Designing a nanobody against an AMP-binding enzyme

The target is an AMP-binding enzyme from Microbacteriaceae, and the sequence used here may be just one domain of it.

Target sequence: MGGELVAPVEVELVLSGGPGVSQAFVAGIPDDRYGEVGWAWIVANEDAVIDERELLAHARTHLAPFKVPRGITVLTAEELPMTTTGKIQKYLLVQRITG

The binder is a 126-residue nanobody, numbered sequentially along its chain rather than by an antibody scheme.

Starting design: QVQLVESGGGLVQAGGSLRLSCAASGNIGSINLTGWYRQTPGSQRELVATIFNYNGSYAGNTNYVDSVKGRFTISGDNAKNTVYLQMSSLKPEDTAVYYCNLLTRYEDGSKADTYWGQGTQVTVSS

The two are predicted to dock like this:
């Protein structure tokens, strides 16, 4: 899955350049039509408000349409599921969407 | 701080070819998305092509807008910090100012920085 690994990092790079974004995490979620689509979890800069429409428009200026996430969820940094070594546990983020 | 310098534009007859260069200098991160954009007067900038670099590897991760597929090729030279756009089978509709954009960062989760070049004119005559 080298292509999928590279694809999340590319999309995360683009989103992290968006207005008000501190961190961006991207993973696939199940989709009945395509099997899997991208979803983004965003942590805002202090005192910033994330406008989903503007952030997705920013993504569209840098990414091919199929790479643009289906949707965005805004979280606080404290809501990020991390291991004790500081590694993001993306499957827990995905599980919140699917479960 | 990063500086981008585009070159290679000019006047060319329809059916001709040009190669644009985007040379980057300064403090460039290890995760980069370089893109070529074009703009005509009175319009928004249009994405043309992108190439993704992950830790010094381009890995063939390129994208093109439909109107240039099969005619334009984007590539990179890590040693020169330069990205190229090879344009072939040029049409009058390709006439525009072409801009290079770099989105760059060092590590996952960090905020990316965005840089634009000053642009290079491409004019395709019939």

The site centers on a target helix where hydrophobic V9, L13 and V14 alternate with acidic E10 and E12, ending at S16 and G17. Nearby are the target's helical T61 and H62 and a strand running from S22 to F25. The nanobody meets this surface with its three CDR loops and part of its framework.

All structures here are computed, and each edit's effect is inferred from a model's assessment of the interface, not measured. Each step edits the working design, the best binder so far. Since edits come in groups, the reasons offered are inferences.

The first step makes Y106D, S110T and T114N, all in CDR3. Y106 and T114 have no lasting contact with the target, while S110 grazes target S16 and S22. The predicted call: better. T110 now rests against target Q23, N114 brushes target H58, and D106 stays unengaged. The binder's A112 also gains contact with target L13. Threonine's extra methyl group may fit the strand more snugly, though its share of the gain is unknown. All three edits enter the working design.

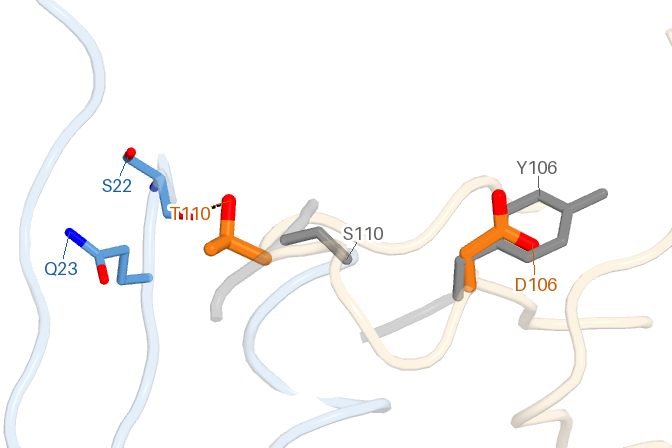
S110T and Y106D with target S22 and Q23, showing old side chains in gray, new ones in orange and target residues in blue. Only one of the repeated predictions is pictured each time, with dashes for its possible hydrogen bonds; some don't hold up in repeat predictions, and the text doesn't count them.

The second step combines T50P and F52L in CDR2 with T110S. T50 grazes target H62, F52 lies across target V9, E10 and L13, and T110 meets target Q23. In terms of binding, these edits presumably make the binder far inferior to the working design. L52 reaches only target V6, P50 grazes target E10, and S110 loses steady contact. Leucine probably cannot cover the helix as the ring does, and proline may distort the start of CDR2.

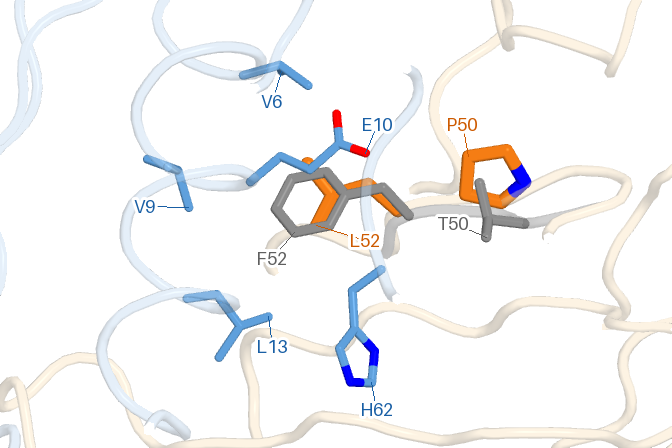
F52L and T50P with target V6, V9, E10, L13 and H62.

Next come Y54V, R105D and N114I. Y54 in CDR2 leans on target V9, R105 in CDR3 leans on target L13, and N114 brushes target H58. Judged against the working design, the trio confers greatly diminished predicted binding. The model cannot place this variant reliably. Plausibly valine offers too little surface, and aspartate is unwelcome near the acidic helix.

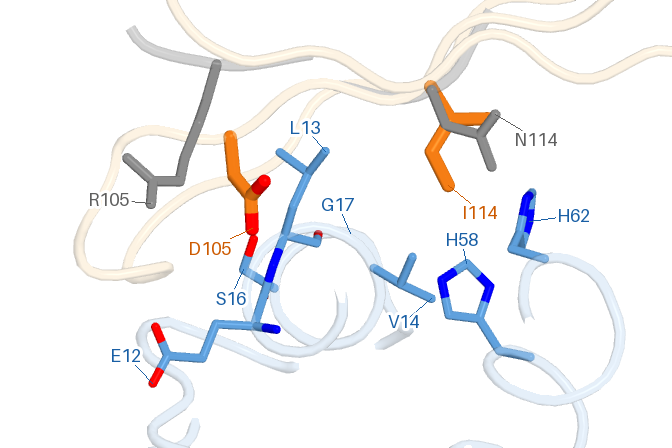
R105D and N114I, laid onto the earlier pose, with target E12, L13, H58 and H62.

Let's talk about L103I and K111R, both in CDR3. L103 touches target L13, V14 and H62, and K111 hydrogen-bonds to the target backbone at S16 and V21. The pair is predicted to help binding greatly. R111 hydrogen-bonds to target S22 and lies along Q23, while I103 keeps only target L13. The binder's L33 in CDR1 now covers target L13 and V14, and framework L47 meets target T61 as the binder's Y37 releases it. The binder's I31 leaves target L13. Arginine's broad, flat tip may suit the strand, and isoleucine may make room for L33. Both edits are carried forward.

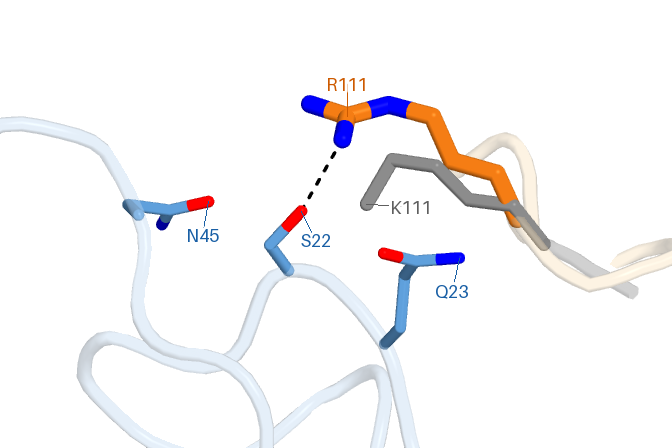
K111R with target S22 and Q23, the old binder laid onto the new pose.

The fifth step tries I103L and T110V. I103 touches target L13, and in the updated working design T110 hydrogen-bonds to target Q23 and rests against F25. The predicted call: much worse. L103 recovers target V14 and H62, so wider contact alone is not enough. V110 still touches target Q23, but without the hydrogen bond. Valine has threonine's shape and lacks its hydroxyl, which may explain part of the loss.

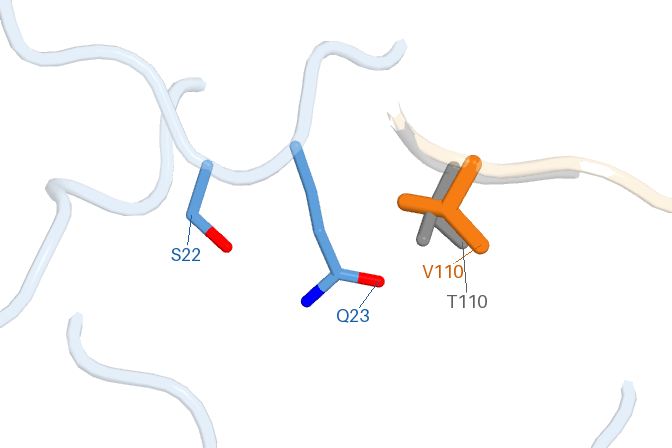
T110V with target S22 and Q23, the old binder laid onto the new pose.

The sixth step brings I31T, F52V and R105K. I31 in CDR1 touches target V9, F52 spans target V9, E10 and L13, and R105 now forms a salt bridge with target E12. The resulting binder is presumably far inferior to the working design. K105 keeps the salt bridge and touches target L13, but T31 only skims target V9 and L13, and V52 retains just target E10. Thinner hydrophobic cover on the helix is a likely cause.

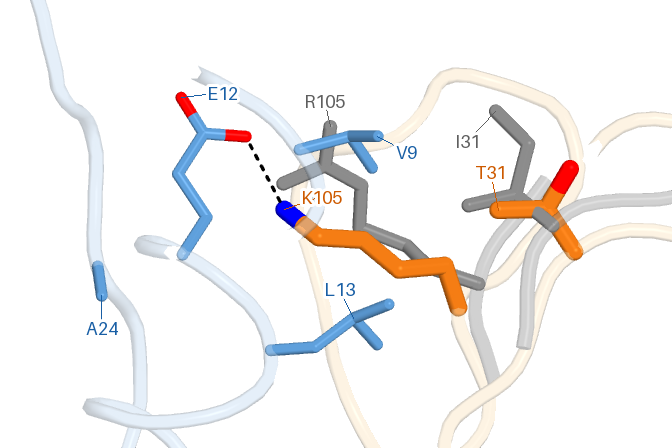
R105K and I31T with target V9, E12 and L13.

Then come Y54I and R111S. Y54 leans on target V9, and R111 engages target S22 and Q23. Against the working design, these edits confer much weaker predicted binding. No trustworthy arrangement of the complex emerges. Serine lacks arginine's reach and isoleucine lacks tyrosine's flat face, so either could be responsible.

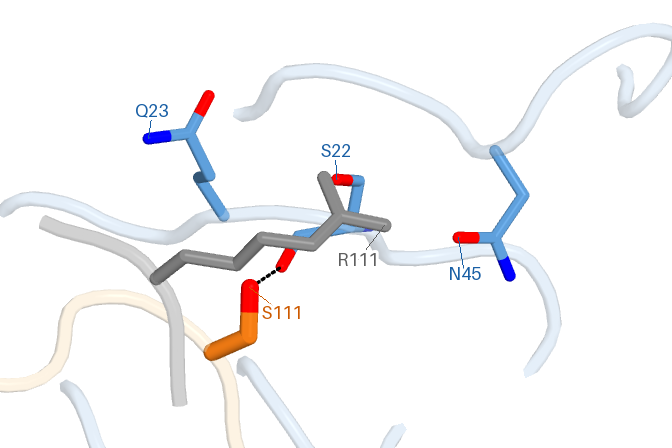
R111S with target S22 and Q23.

Consider I103L, R111Y and A112P. I103 touches target L13, R111 hydrogen-bonds to target S22 beside Q23, and A112 skims target L13 and S16. Together the edits are expected to hurt binding badly. L103 keeps target L13 and P112 settles against target S16. Y111 still lies along target Q23 but makes no bond to S22, suggesting that bulk cannot replace arginine's polar tip. Proline may also constrain the loop.

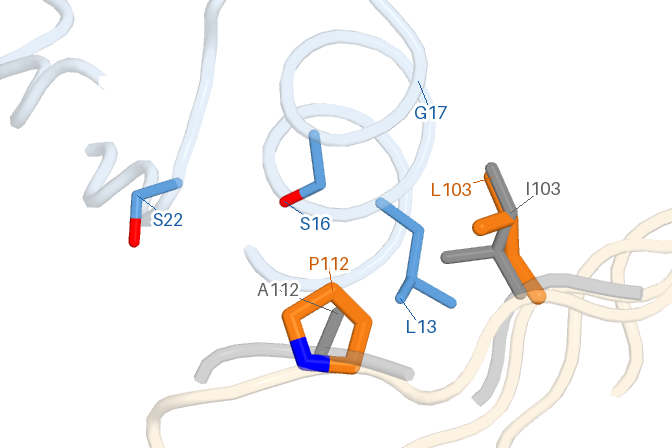
I103L and A112P with target L13, S16 and G17.

The ninth step makes L33I, R111T and N114S. L33 covers target L13 and V14, R111 holds target S22 and Q23, and N114 skims target S16 and G17. The computed call: much worse. The model finds no convincing placement. Threonine may fall short of the strand, and isoleucine, branching nearer the backbone than leucine, may fit the helix differently.

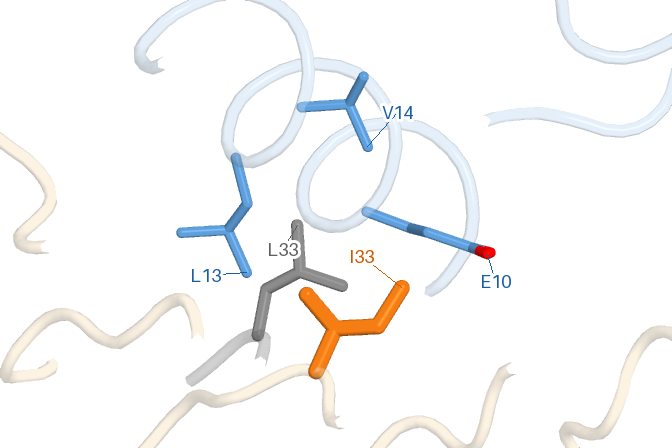
L33I with target E10, L13 and V14.

The tenth step alters CDR3 with D108S, T110S and R111K. D108 forms a salt bridge with K87 in a target loop, T110 meets target Q23 and F25, and R111 meets target S22 and Q23. For binding, this presumably leaves the variant far below the working design. S108 loses touch with the target, S110 hydrogen-bonds to target S16 and the S22 backbone, and K111 bonds to the target backbone at V21. The binder shifts, pulling its L33 off target L13 and V14. The new hydrogen bonds apparently do not repay the lost charge pair and hydrophobic contact.

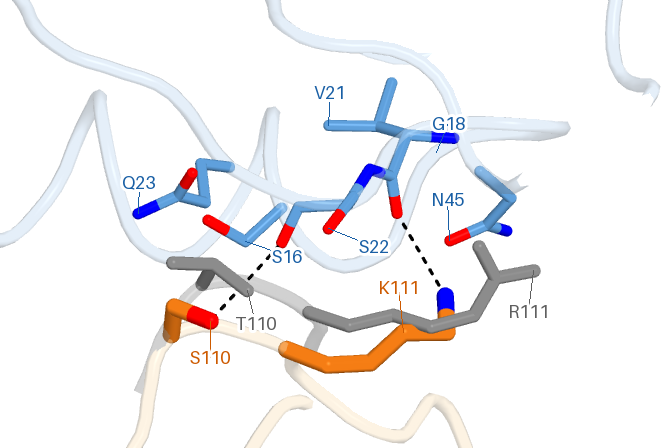
T110S and R111K with target S16, V21, S22 and Q23, the old binder laid onto the new pose.

Next are T50N, Y54F and A112S. T50 grazes target H62, Y54 leans on target V9, and A112 skims target L13 and S16. Judged against the working design, they confer sharply reduced predicted binding. N50 and S112 hydrogen-bond to the target backbone at H62 and L13 respectively, and F54 keeps target V9. Yet the binder moves, its L33 leaving target L13 and V14 and its L47 leaving target T61. The added polar bonds may come at the cost of a better hydrophobic fit.

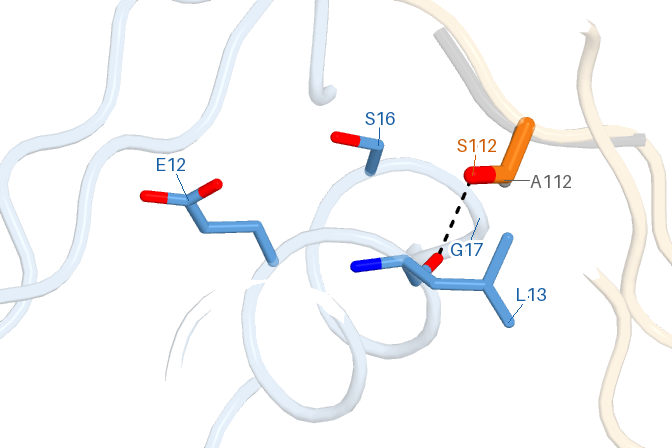
A112S with target L13, S16 and G17, the old binder laid onto the new pose.

Now take I31T, F52Y and Y54F. All three original residues touch target V9, and F52 also covers target E10 and L13. These edits are predicted to hurt binding greatly. Y52 preserves the ring's contacts, but T31 only grazes target V9, F54 has no consistent partner, and the binder's T110 loses target F25. Looser cover around target V9 may contribute, though such modest changes do not fully explain so large a drop.

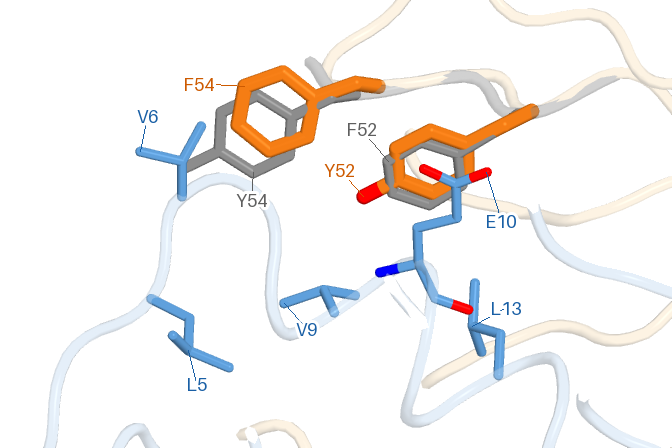
F52Y and Y54F with target V9, E10 and L13.

The thirteenth step joins L33D, T50P and Y54L. L33 sits on target L13 and V14, T50 grazes target H62, and Y54 meets target V9. The predicted call: much worse. The model gives no dependable complex. Burying aspartate against a hydrophobic patch beside target E10 should be costly, although either CDR2 edit could also matter.

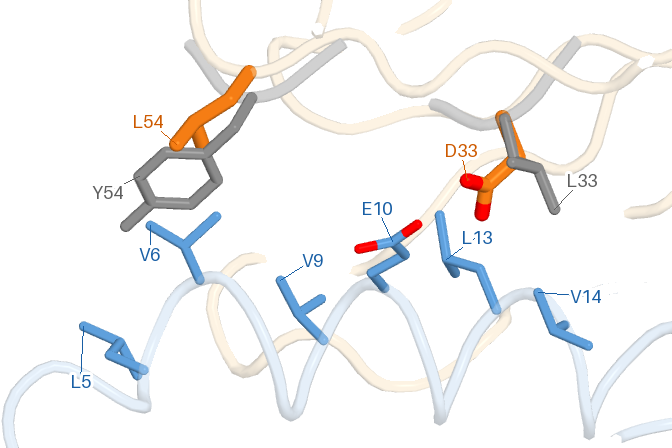
Y54L and L33D, laid onto the earlier pose, with target V9, E10, L13 and V14.

The fourteenth step tries T50I, Y54L and I103V. The original residues graze target H62, touch target V9 and touch target L13, respectively. As a binder, this variant is presumably far inferior to the working design. Its position on the target is uncertain. All three replacements are hydrophobic, so shape probably matters too: valine is shorter than isoleucine, and leucine has no ring.

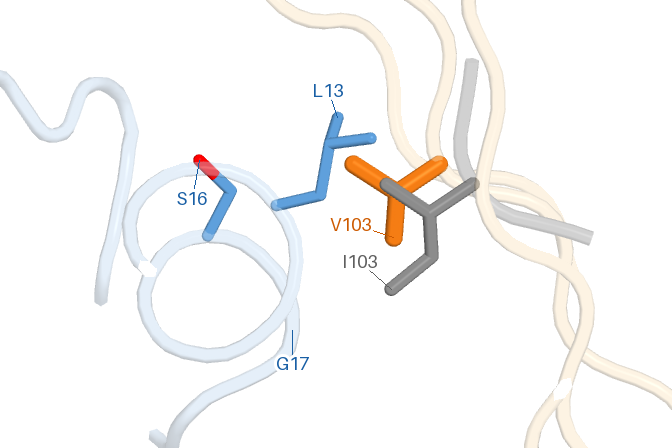
I103V with target L13, S16 and G17.

Then come Y54N and R105N. Y54 rests on target V9, and R105 pairs with target E12. Relative to the working design, the edits confer much poorer predicted binding. The model settles on no credible binding mode. Small, neutral asparagine is unlikely to replace either an aromatic surface or a long positive side chain.

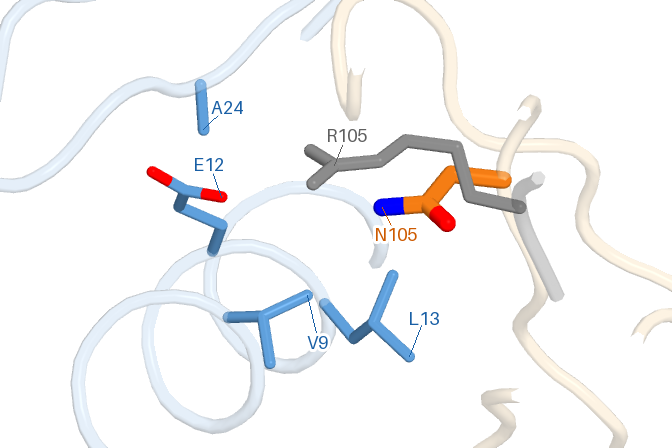
R105N, laid onto the earlier pose, with target E12 and L13.

Let's turn to I103L, R111K and N114E. I103 touches target L13, R111 engages target S22 and Q23, and N114 skims target S16 and G17. The combination is expected to hurt binding. L103 and K111 resume their earlier contacts, and E114 hydrogen-bonds to target H62. The binder shifts, its L33 leaving target L13 and V14 and its Y37 losing a hydrogen bond to target H62. This largely undoes the fourth step, supporting the value of that pair without separating its members.

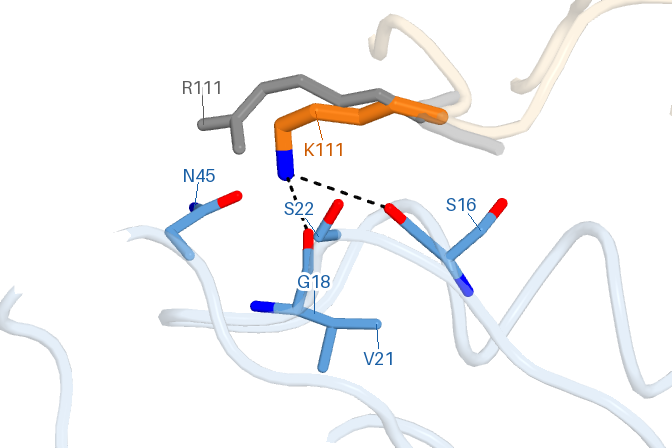
R111K with target S16, V21 and S22, the old binder laid onto the new pose.

The seventeenth step makes I31S, R105L and N114Q. I31 touches target V9, R105 pairs with target E12, and N114 skims target S16 and G17. The computed call: much worse. S31 still touches target V9, Q114 grazes target G17, and L105 lies against target L13 with no salt bridge. The missing charge pair and the smaller side chain at 31 are both plausible causes.

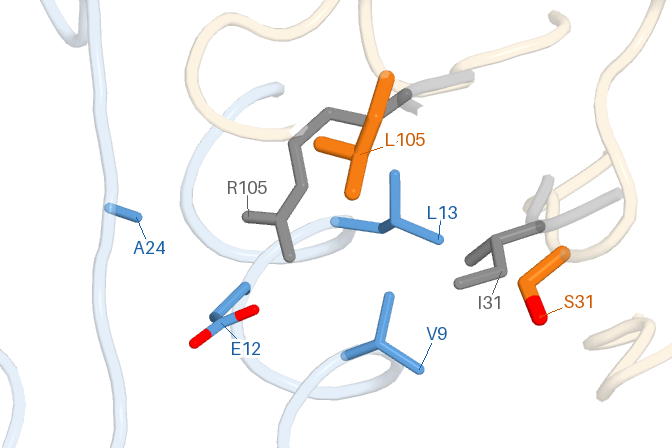
R105L and I31S with target V9, E12 and L13.

The best design overall is the one from the fourth step, carrying L103I, Y106D, S110T, K111R and T114N. It is predicted to bind far better than the start, and its interface is modelled with confidence.

Final design: QVQLVESGGGLVQAGGSLRLSCAASGNIGSINLTGWYRQTPGSQRELVATIFNYNGSYAGNTNYVDSVKGRFTISGDNAKNTVYLQMSSLKPEDTAVYYCNLITRDEDGTRADNYWGQGTQVTVSS

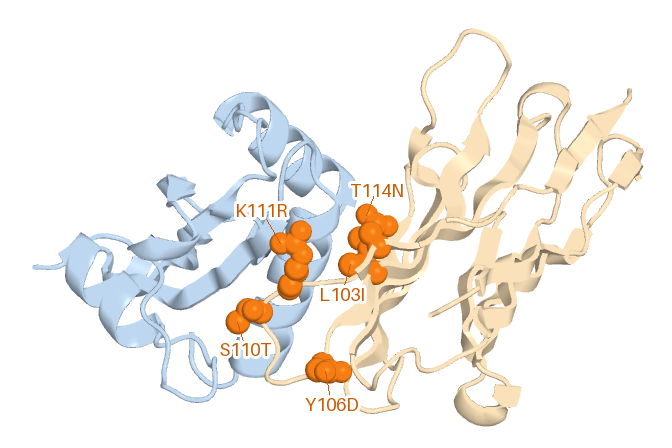
The final complex, with the target pale blue, the binder pale orange and side chains that differ from the start as orange spheres.

The predictions favor hydrophobic cover on the target helix, flanked by polar anchors. In the binder, that means I31 and aromatic F52 and Y54 around target V9, with L33, F52 and I103 on target L13. Framework Y37, L47 and N63 hold the target's T61 and H62 region. CDR3 supplies a positive R105 for target E12, a negative D108 for target K87, a hydroxyl-bearing T110 for target Q23 and F25, and the long R111 for target S22 and Q23.

Though no edit is tested alone, the predictions argue against losing the rings at binder positions 52 and 54, putting small polar residues at 31 or an acid at 33, removing the charges at 105 and 108, or replacing T110 or R111. They also disfavor added hydrogen bonds that come with pulling the binder's L33 off target L13 and V14.